User: What surface does this minibinder cover on its target, a fumarylacetoacetase from a fungus of uncertain classification?

Target: MKSFIEVPSDSHFPIQNLPFGIFSTEDVPTPRVGVAIGSQILDLPVIAPLFEEKVPELKNPLSVFSQSTLNTFMSLGRPVWQATRKFLQEILADHNPLLRDNIELRRQAFVPQKIAKMHLPASIGDYTDFYASKEHA

Starting binder: GKFSKKQEKEIRKFLTLYGKYKVVMKKDEGEDITEEDEKLIEKKVDEFIKEENEKLSKGEPPAITFDKNGKMYLNEEVLKLFDNQ

Folding the sequences together gives this model.
């Protein structure tokens, strides 16, 4: 399978890999979910509307991909992971026009990896502090 | 020291989830995670927790820590745990 995104033959990020991560940029410092392909990061919140009709397993894709860790996505389970990965491979394929031919969306969704700041992809969510009444002290 | 039972449960829950996620990323199109994959993940998680508890008992820096609110932090070494599956 080939992508319409340029992937050098020696790249660690071919369409078969698609590693998820958490990234930000100076222009948009809010950490969010992205996927590496070639020398680019695919900004998943930007393409979230594509999931709403095509990936019914993934509820609220914008909310899920706007998180600062992968914890929410990972908590949705393997049917969601498999459907999401399959869909991303399908829309990144060189013969699929859905994302390939949406020039405006492509311009917004792909971020050069070299300008991205990478964050740790996971934390366990905060425990509720049973001493929340400390705010009374 | 050792991690508390509550901390070990949280570490196990996260690493099992992360391991399953990493295996899905390596599957060929149409392939699914297997019971053998899940058993290997469980084995790696068990070994990792044992090693982390040994680090704590020796006063060595662990790859996983908890803050005062119970939030778990991990270093990049944890991300490599499943790279060779």
């Amino acid at each position: 399978m080939k992508s319409f995104i340029e992937v050098p033959s020696d790249s660690h990020f071919p369409i078969q890999n698609l590693p998820f991560g958490i990234f930000s940029t100076e222009d948009v410092p809010t950490p969010r979910v992205g996927v590496a392909i070639g020398s680019q990061i695919l900004d998943l919140p930007v393409i979230a509307p594509l999931f709403e009709e095509k990936v019914p397993e993934l509820k609220n894709p914008l909310s899920v991909f706007s998180q600062s860790t992968l914890n929410t996505f990972m908590s949705l389970g393997r049917p969601v992971w498999q459907a999401t990965r399959k869909f991303l491979q399908e829309i990144l394929a060189d013969h699929n026009p859905l994302l390939r031919d949406n020039i405006e969306l492509r311009r917004q969704a792909f971020v050069p990896q070299k300008i991205a700041k990478m964050h740790l992809p996971a934390s366990i969510g905060d425990y509720t502090d049973f001493y929340a009444s400390k705010e009374h002290a | 020291g050792k991690f508390s039972k509550k901390q070990e449960k949280e570490i196990r829950k996260f690493l099992t989830l992360y391991g399953k996620y990493k295996v899905v990323m390596k599957k060929d199109e149409g392939e699914d995670i297997t019971e053998e994959d899940e058993k290997l993940i469980e084995k790696k998680v068990d070994e990792f927790i044992k090693e982390e508890n040994e680090k704590l008992s020796k006063g060595e820096p662990p790859a996983i820590t908890f803050d005062k609110n119970g939030k778990m932090y991990l270093n990049e070494e944890v991300l490599k745990l499943f790279d060779n599956q």

Reply: It covers a helical patch around target M74, W81 and R85, plus a loop running from L120. All structures and outcomes here are computed predictions, not measurements.

User: Binder L17 rests on target M74 and W81, and binder I33 on target R78. Is the L17I, I33Y mutant predicted to bind less well than the start?

Reply: No, about as well, so the start remains the running best. The binder shifts: I17 only grazes its partners, while Y33 still lies against R78. Small gains and losses may cancel.

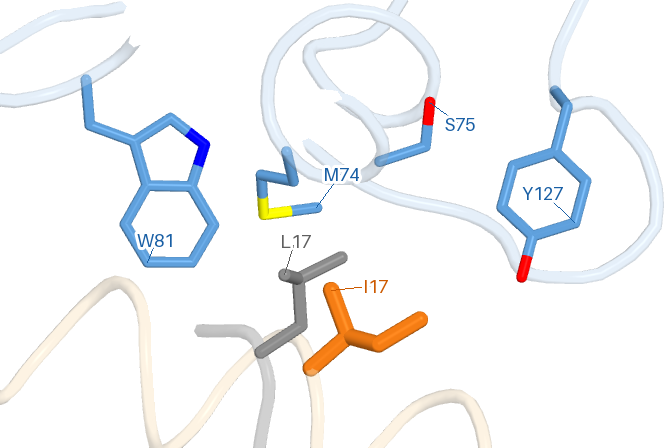
L17I, old side chain gray and new orange, with target M74 and W81 in blue. Throughout, dashed lines are the polar contacts of just the one model drawn; the text counts only contacts that most of the models share.

User: Binder K71 grazes target S123, and binder E76 lies against target L120. Where does K71M, E76I land?

Reply: Below the running best in predicted binding. No reliable pose emerges, so contacts cannot explain why.

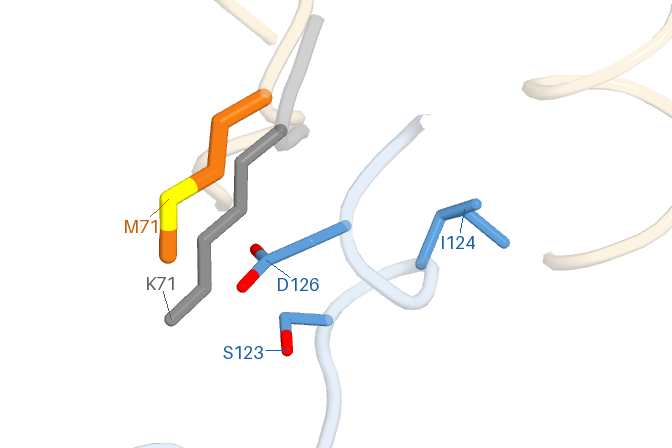
K71M laid onto the earlier pose, near target S123 and I124.

User: Binder V24 touches target W81 and Q82, and binder E38 brushes target R78. What happens to affinity with V24A, E38G?

Reply: Predicted affinity falls, and the pose is uncertain. Alanine may cover W81 too little, or glycine may loosen the binder's second helix.

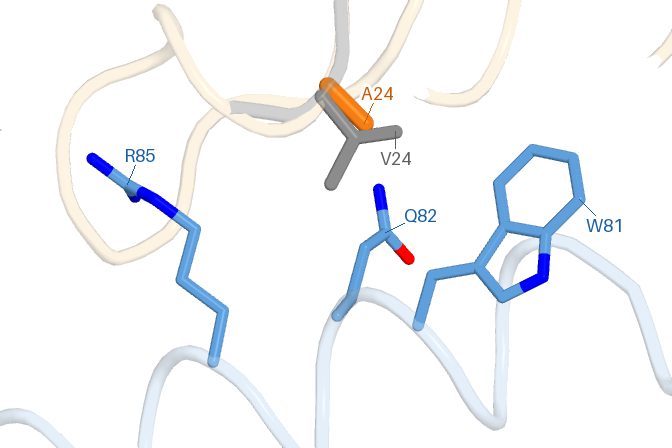
V24A laid onto the earlier pose, near target W81, Q82 and R85.

User: E38I, K71V and E76I replace the charged residues beside target R78, S123 and L120. Is weaker binding predicted?

Reply: Yes, again without a dependable pose. E76I recurs, but never alone, so its share is unclear.

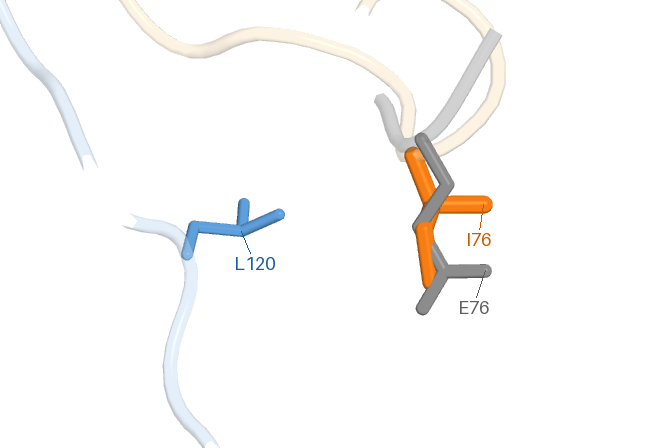
E76I laid onto the earlier pose, beside target L120.

User: Binder D32 hydrogen-bonds to target Q82. Where does D32N land, paired with E76W beside target L120?

Reply: Below the running best in the prediction, with no trustworthy pose. Every mutant replacing E76 with a hydrophobic residue has lost ground, hinting that this edge suits a polar one.

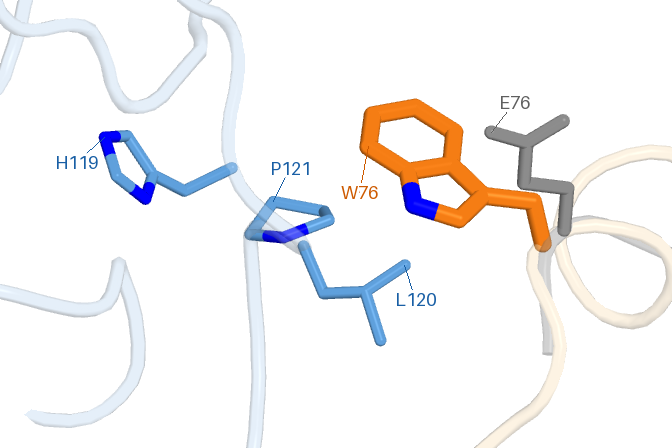
E76W laid onto the earlier pose, near target H119, L120 and P121.

User: What happens with V24F, beside target W81 and Q82, and I33D, beside target R78?

Reply: Predicted affinity rises, making this the running best. In a shifted pose, binder F24 reaches target R85 too, with a backbone hydrogen bond, and binder D33 forms a salt bridge with R78. Broader packing and charge pairing could both help, although binder D32 loses its bond to Q82.

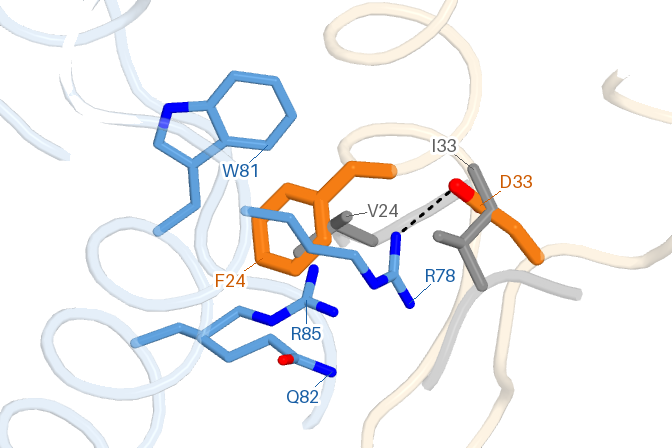
V24F and I33D with target R78, W81, Q82 and R85.

User: Binder K26 brushes target N17, and binder F66 has no steady partner. Is K26Q, F66W predicted to bind less well?

Reply: No, about as well, and neither change is kept. Neither new residue holds a contact, which probably explains the tie.

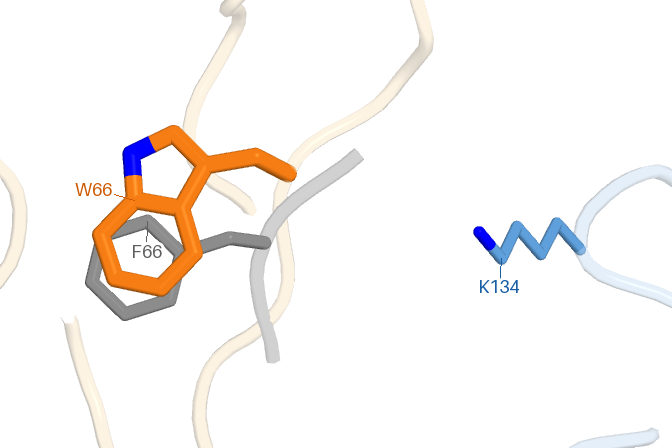
F66W with target K134.

User: Binder Y21 sits against target L70, F73, M74 and W81, and binder F24 against target W81, Q82 and R85. Where does Y21H, F24Y land?

Reply: Far below the running best in predicted binding, with no reliable pose. Both rings become more polar, which may suit this largely hydrophobic patch poorly.

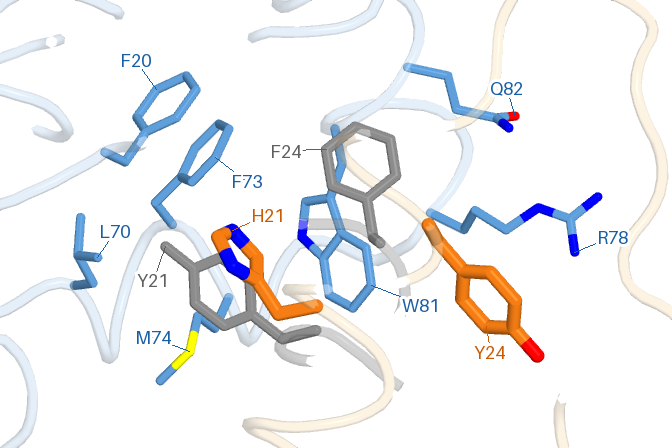
Y21H and F24Y laid onto the earlier pose, near target F73, M74 and W81.

User: What happens with Y21F, in that same patch, and L74N, where the binder's leucine grazes target I124 and G125?

Reply: Predicted affinity rises, and both changes carry forward. Binder F21 keeps its partners and adds target F20, while binder N74 settles against I124. Shedding the hydroxyl plausibly suits these nonpolar surroundings, though either change could be responsible.

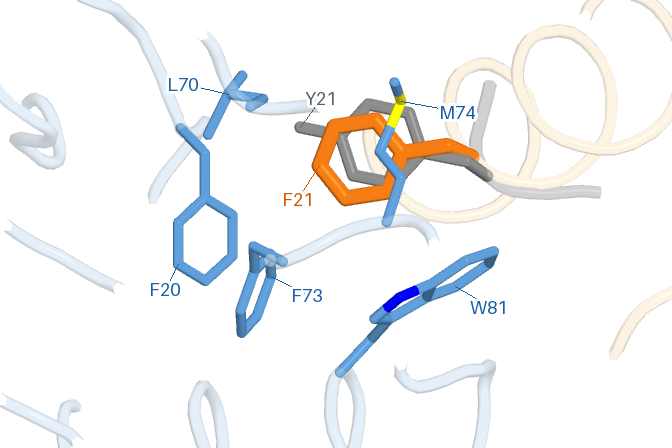
Y21F among target F20, L70, F73, M74 and W81.

User: Binder E29 makes a salt bridge with target R85, touches Q89 and bonds backbone to backbone with Q16. Binder G70 has no steady contact. Is E29H, G70R predicted to bind less well?

Reply: No, about as well, so the running best stands. The pose shifts, H29 merely brushes R85 and Q89, and R70 finds no partner. The salt bridge appears dispensable.

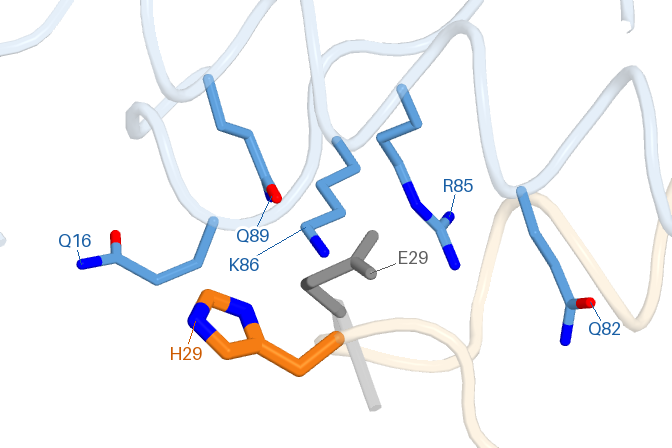
E29H near target Q16, R85 and Q89.

User: Where does E29N, beside target R85 and Q89, land with F66Q and N75F, at two binder positions lacking steady contacts?

Reply: Far above the running best in predicted binding, and it takes over. Binder N29 hydrogen-bonds to both R85 and Q89, F75 grazes target L120, and Q66 stays free. Binder I11 also gains target I124, and binder N74 bonds to the backbone of target A122. Better grip at both ends may explain it, but no change is isolated.

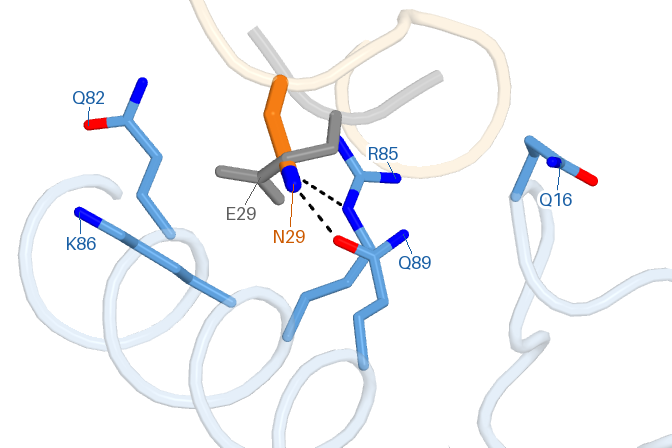
E29N near target R85, K86 and Q89.

User: What happens with L17M, N29T and G70A? The leucine rests on target M74 and W81, the asparagine bonds to target R85 and Q89, and the glycine is free.

Reply: Predicted affinity falls sharply. Binder T29 keeps both bonds and A70 grazes target Y127, but M17 trades target W81 for S75. The pose shifts and binder N74 loses its bonds to the backbone of target A122 and I124, a possible cause.

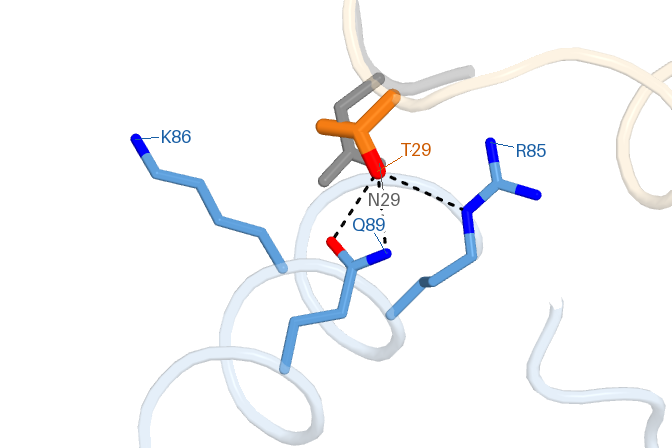
N29T near target R85, K86 and Q89.

User: Binder F24 lies on target W81, Q82 and R85, and binder L79 on target L120, P121 and A122. Is F24H, L79W predicted to bind less well?

Reply: Yes, far less well. As the pose shifts, H24 swaps R85 for R78, W79 loses A122, and binder N29 loses its R85 bond. Weaker anchoring at R85 may contribute.

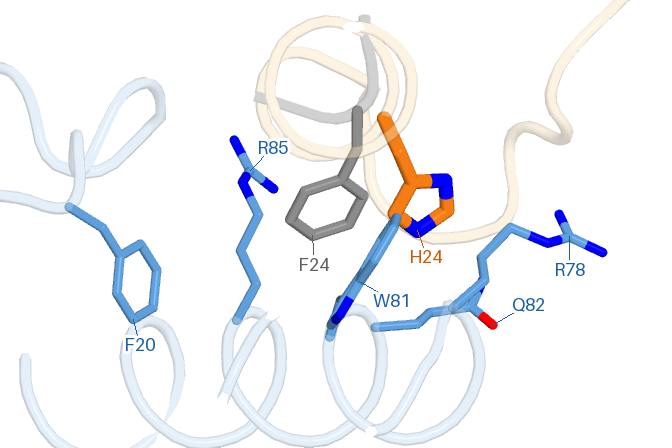
F24H near target R78, W81, Q82 and R85.

User: Binder F21 contacts target F20, F73, M74 and W81. Where does F21L land, with L79T beside target L120 to A122?

Reply: Far below the running best in the prediction. L21 retains only M74 and W81, and T79 has no steady contact. Both side chains seem too small to fill their sites.

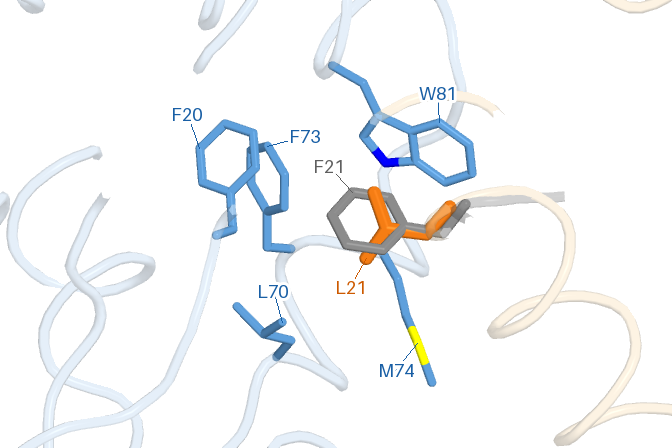
F21L among target F20, F73, M74 and W81.

User: Binder F14 covers target A122, S123 and I124. What happens with F14M plus N29E, which replaces the residue bonded to target R85 and Q89?

Reply: Predicted affinity falls. M14 keeps I124 but turns toward target N71 and M74, while E29 only skims R85, K86 and Q89. Lost loop coverage or lost hydrogen bonds could be responsible.

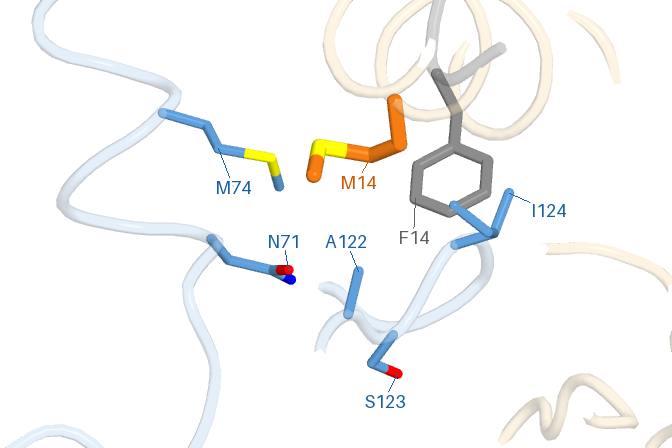
F14M near target N71, M74, A122 and I124.

User: Binder E10 grazes target I124, and binder K26 target N17. Is E10K, K26R predicted to bind less well?

Reply: No, about as well, and neither is kept. K10 lies against target I124 and Y127, bonding to the latter's backbone, and R26 makes a backbone hydrogen bond to N17. The added contacts don't explain the tie.

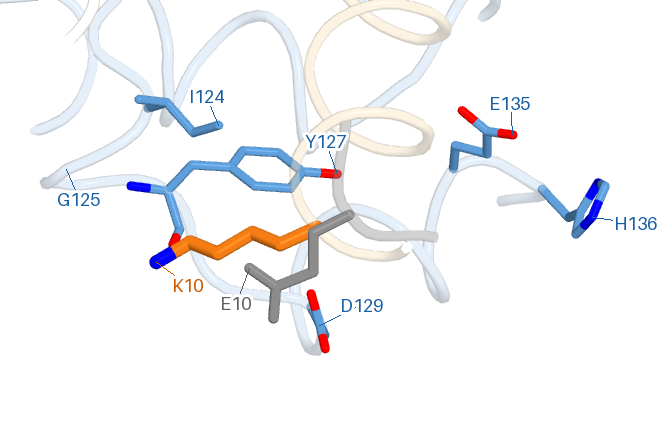
E10K near target I124, G125 and Y127.

User: Where does F14V, L79F land, replacing the residues over target A122 to I124 and L120 to A122?

Reply: Below the running best in predicted binding. Binder F79 keeps leucine's partners, but V14 touches only target I124 and Y127, and binder Y18 loses A122. Thinner coverage of A122 may be the cost.

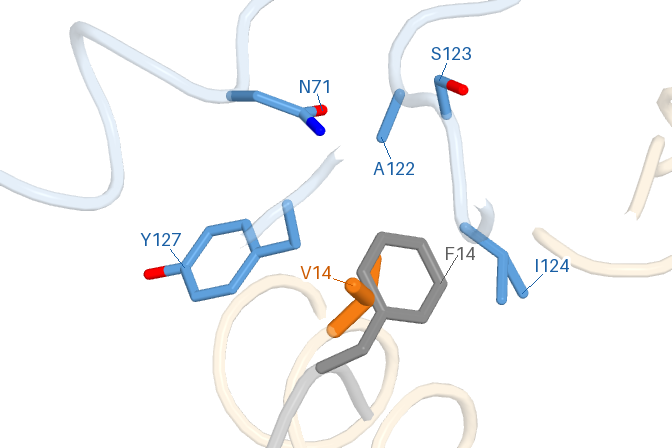
F14V near target A122, S123, I124 and Y127.

User: Which design is best overall?

Reply: The one carrying Y21F, V24F, E29N, I33D, F66Q, L74N and N75F. It has a confidently modelled interface and is predicted to bind far better than the start.

Final binder: GKFSKKQEKEIRKFLTLYGKFKVFMKKDNGEDDTEEDEKLIEKKVDEFIKEENEKLSKGEPPAITQDKNGKMYNFEEVLKLFDNQ

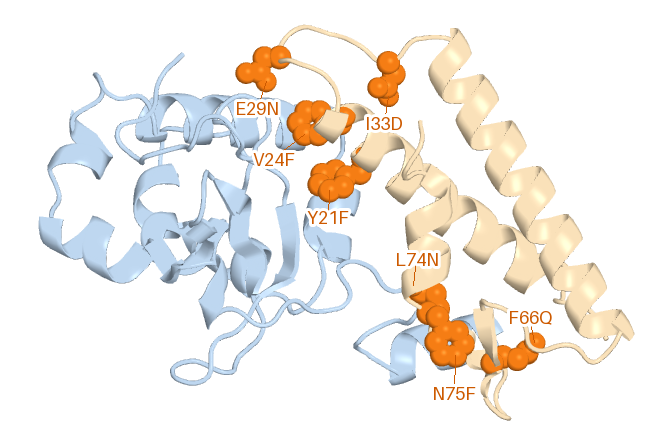
The final complex, target pale blue and binder pale orange, with changed side chains as orange spheres.

User: What does this target want from a binder?

Reply: The predictions favor a hydrophobic face on the binder's first helix: L17, F21 and F24 around target W81, with F21 reaching target F20, F73 and M74. Beside it they favor short polar side chains, binder N29 bonding to target R85 and Q89, and binder D33 pairing with target R78. Along the target's L120 to I124 loop, they favor binder F14 and L79 for packing and N74 for hydrogen bonds to the backbone.

They disfavor smaller side chains at binder 14 and 21, more polar rings at 21 and 24, hydrophobic replacements for E76, and larger or more polar substitutes for L79. Every mutant combines changes, so these preferences are inferences.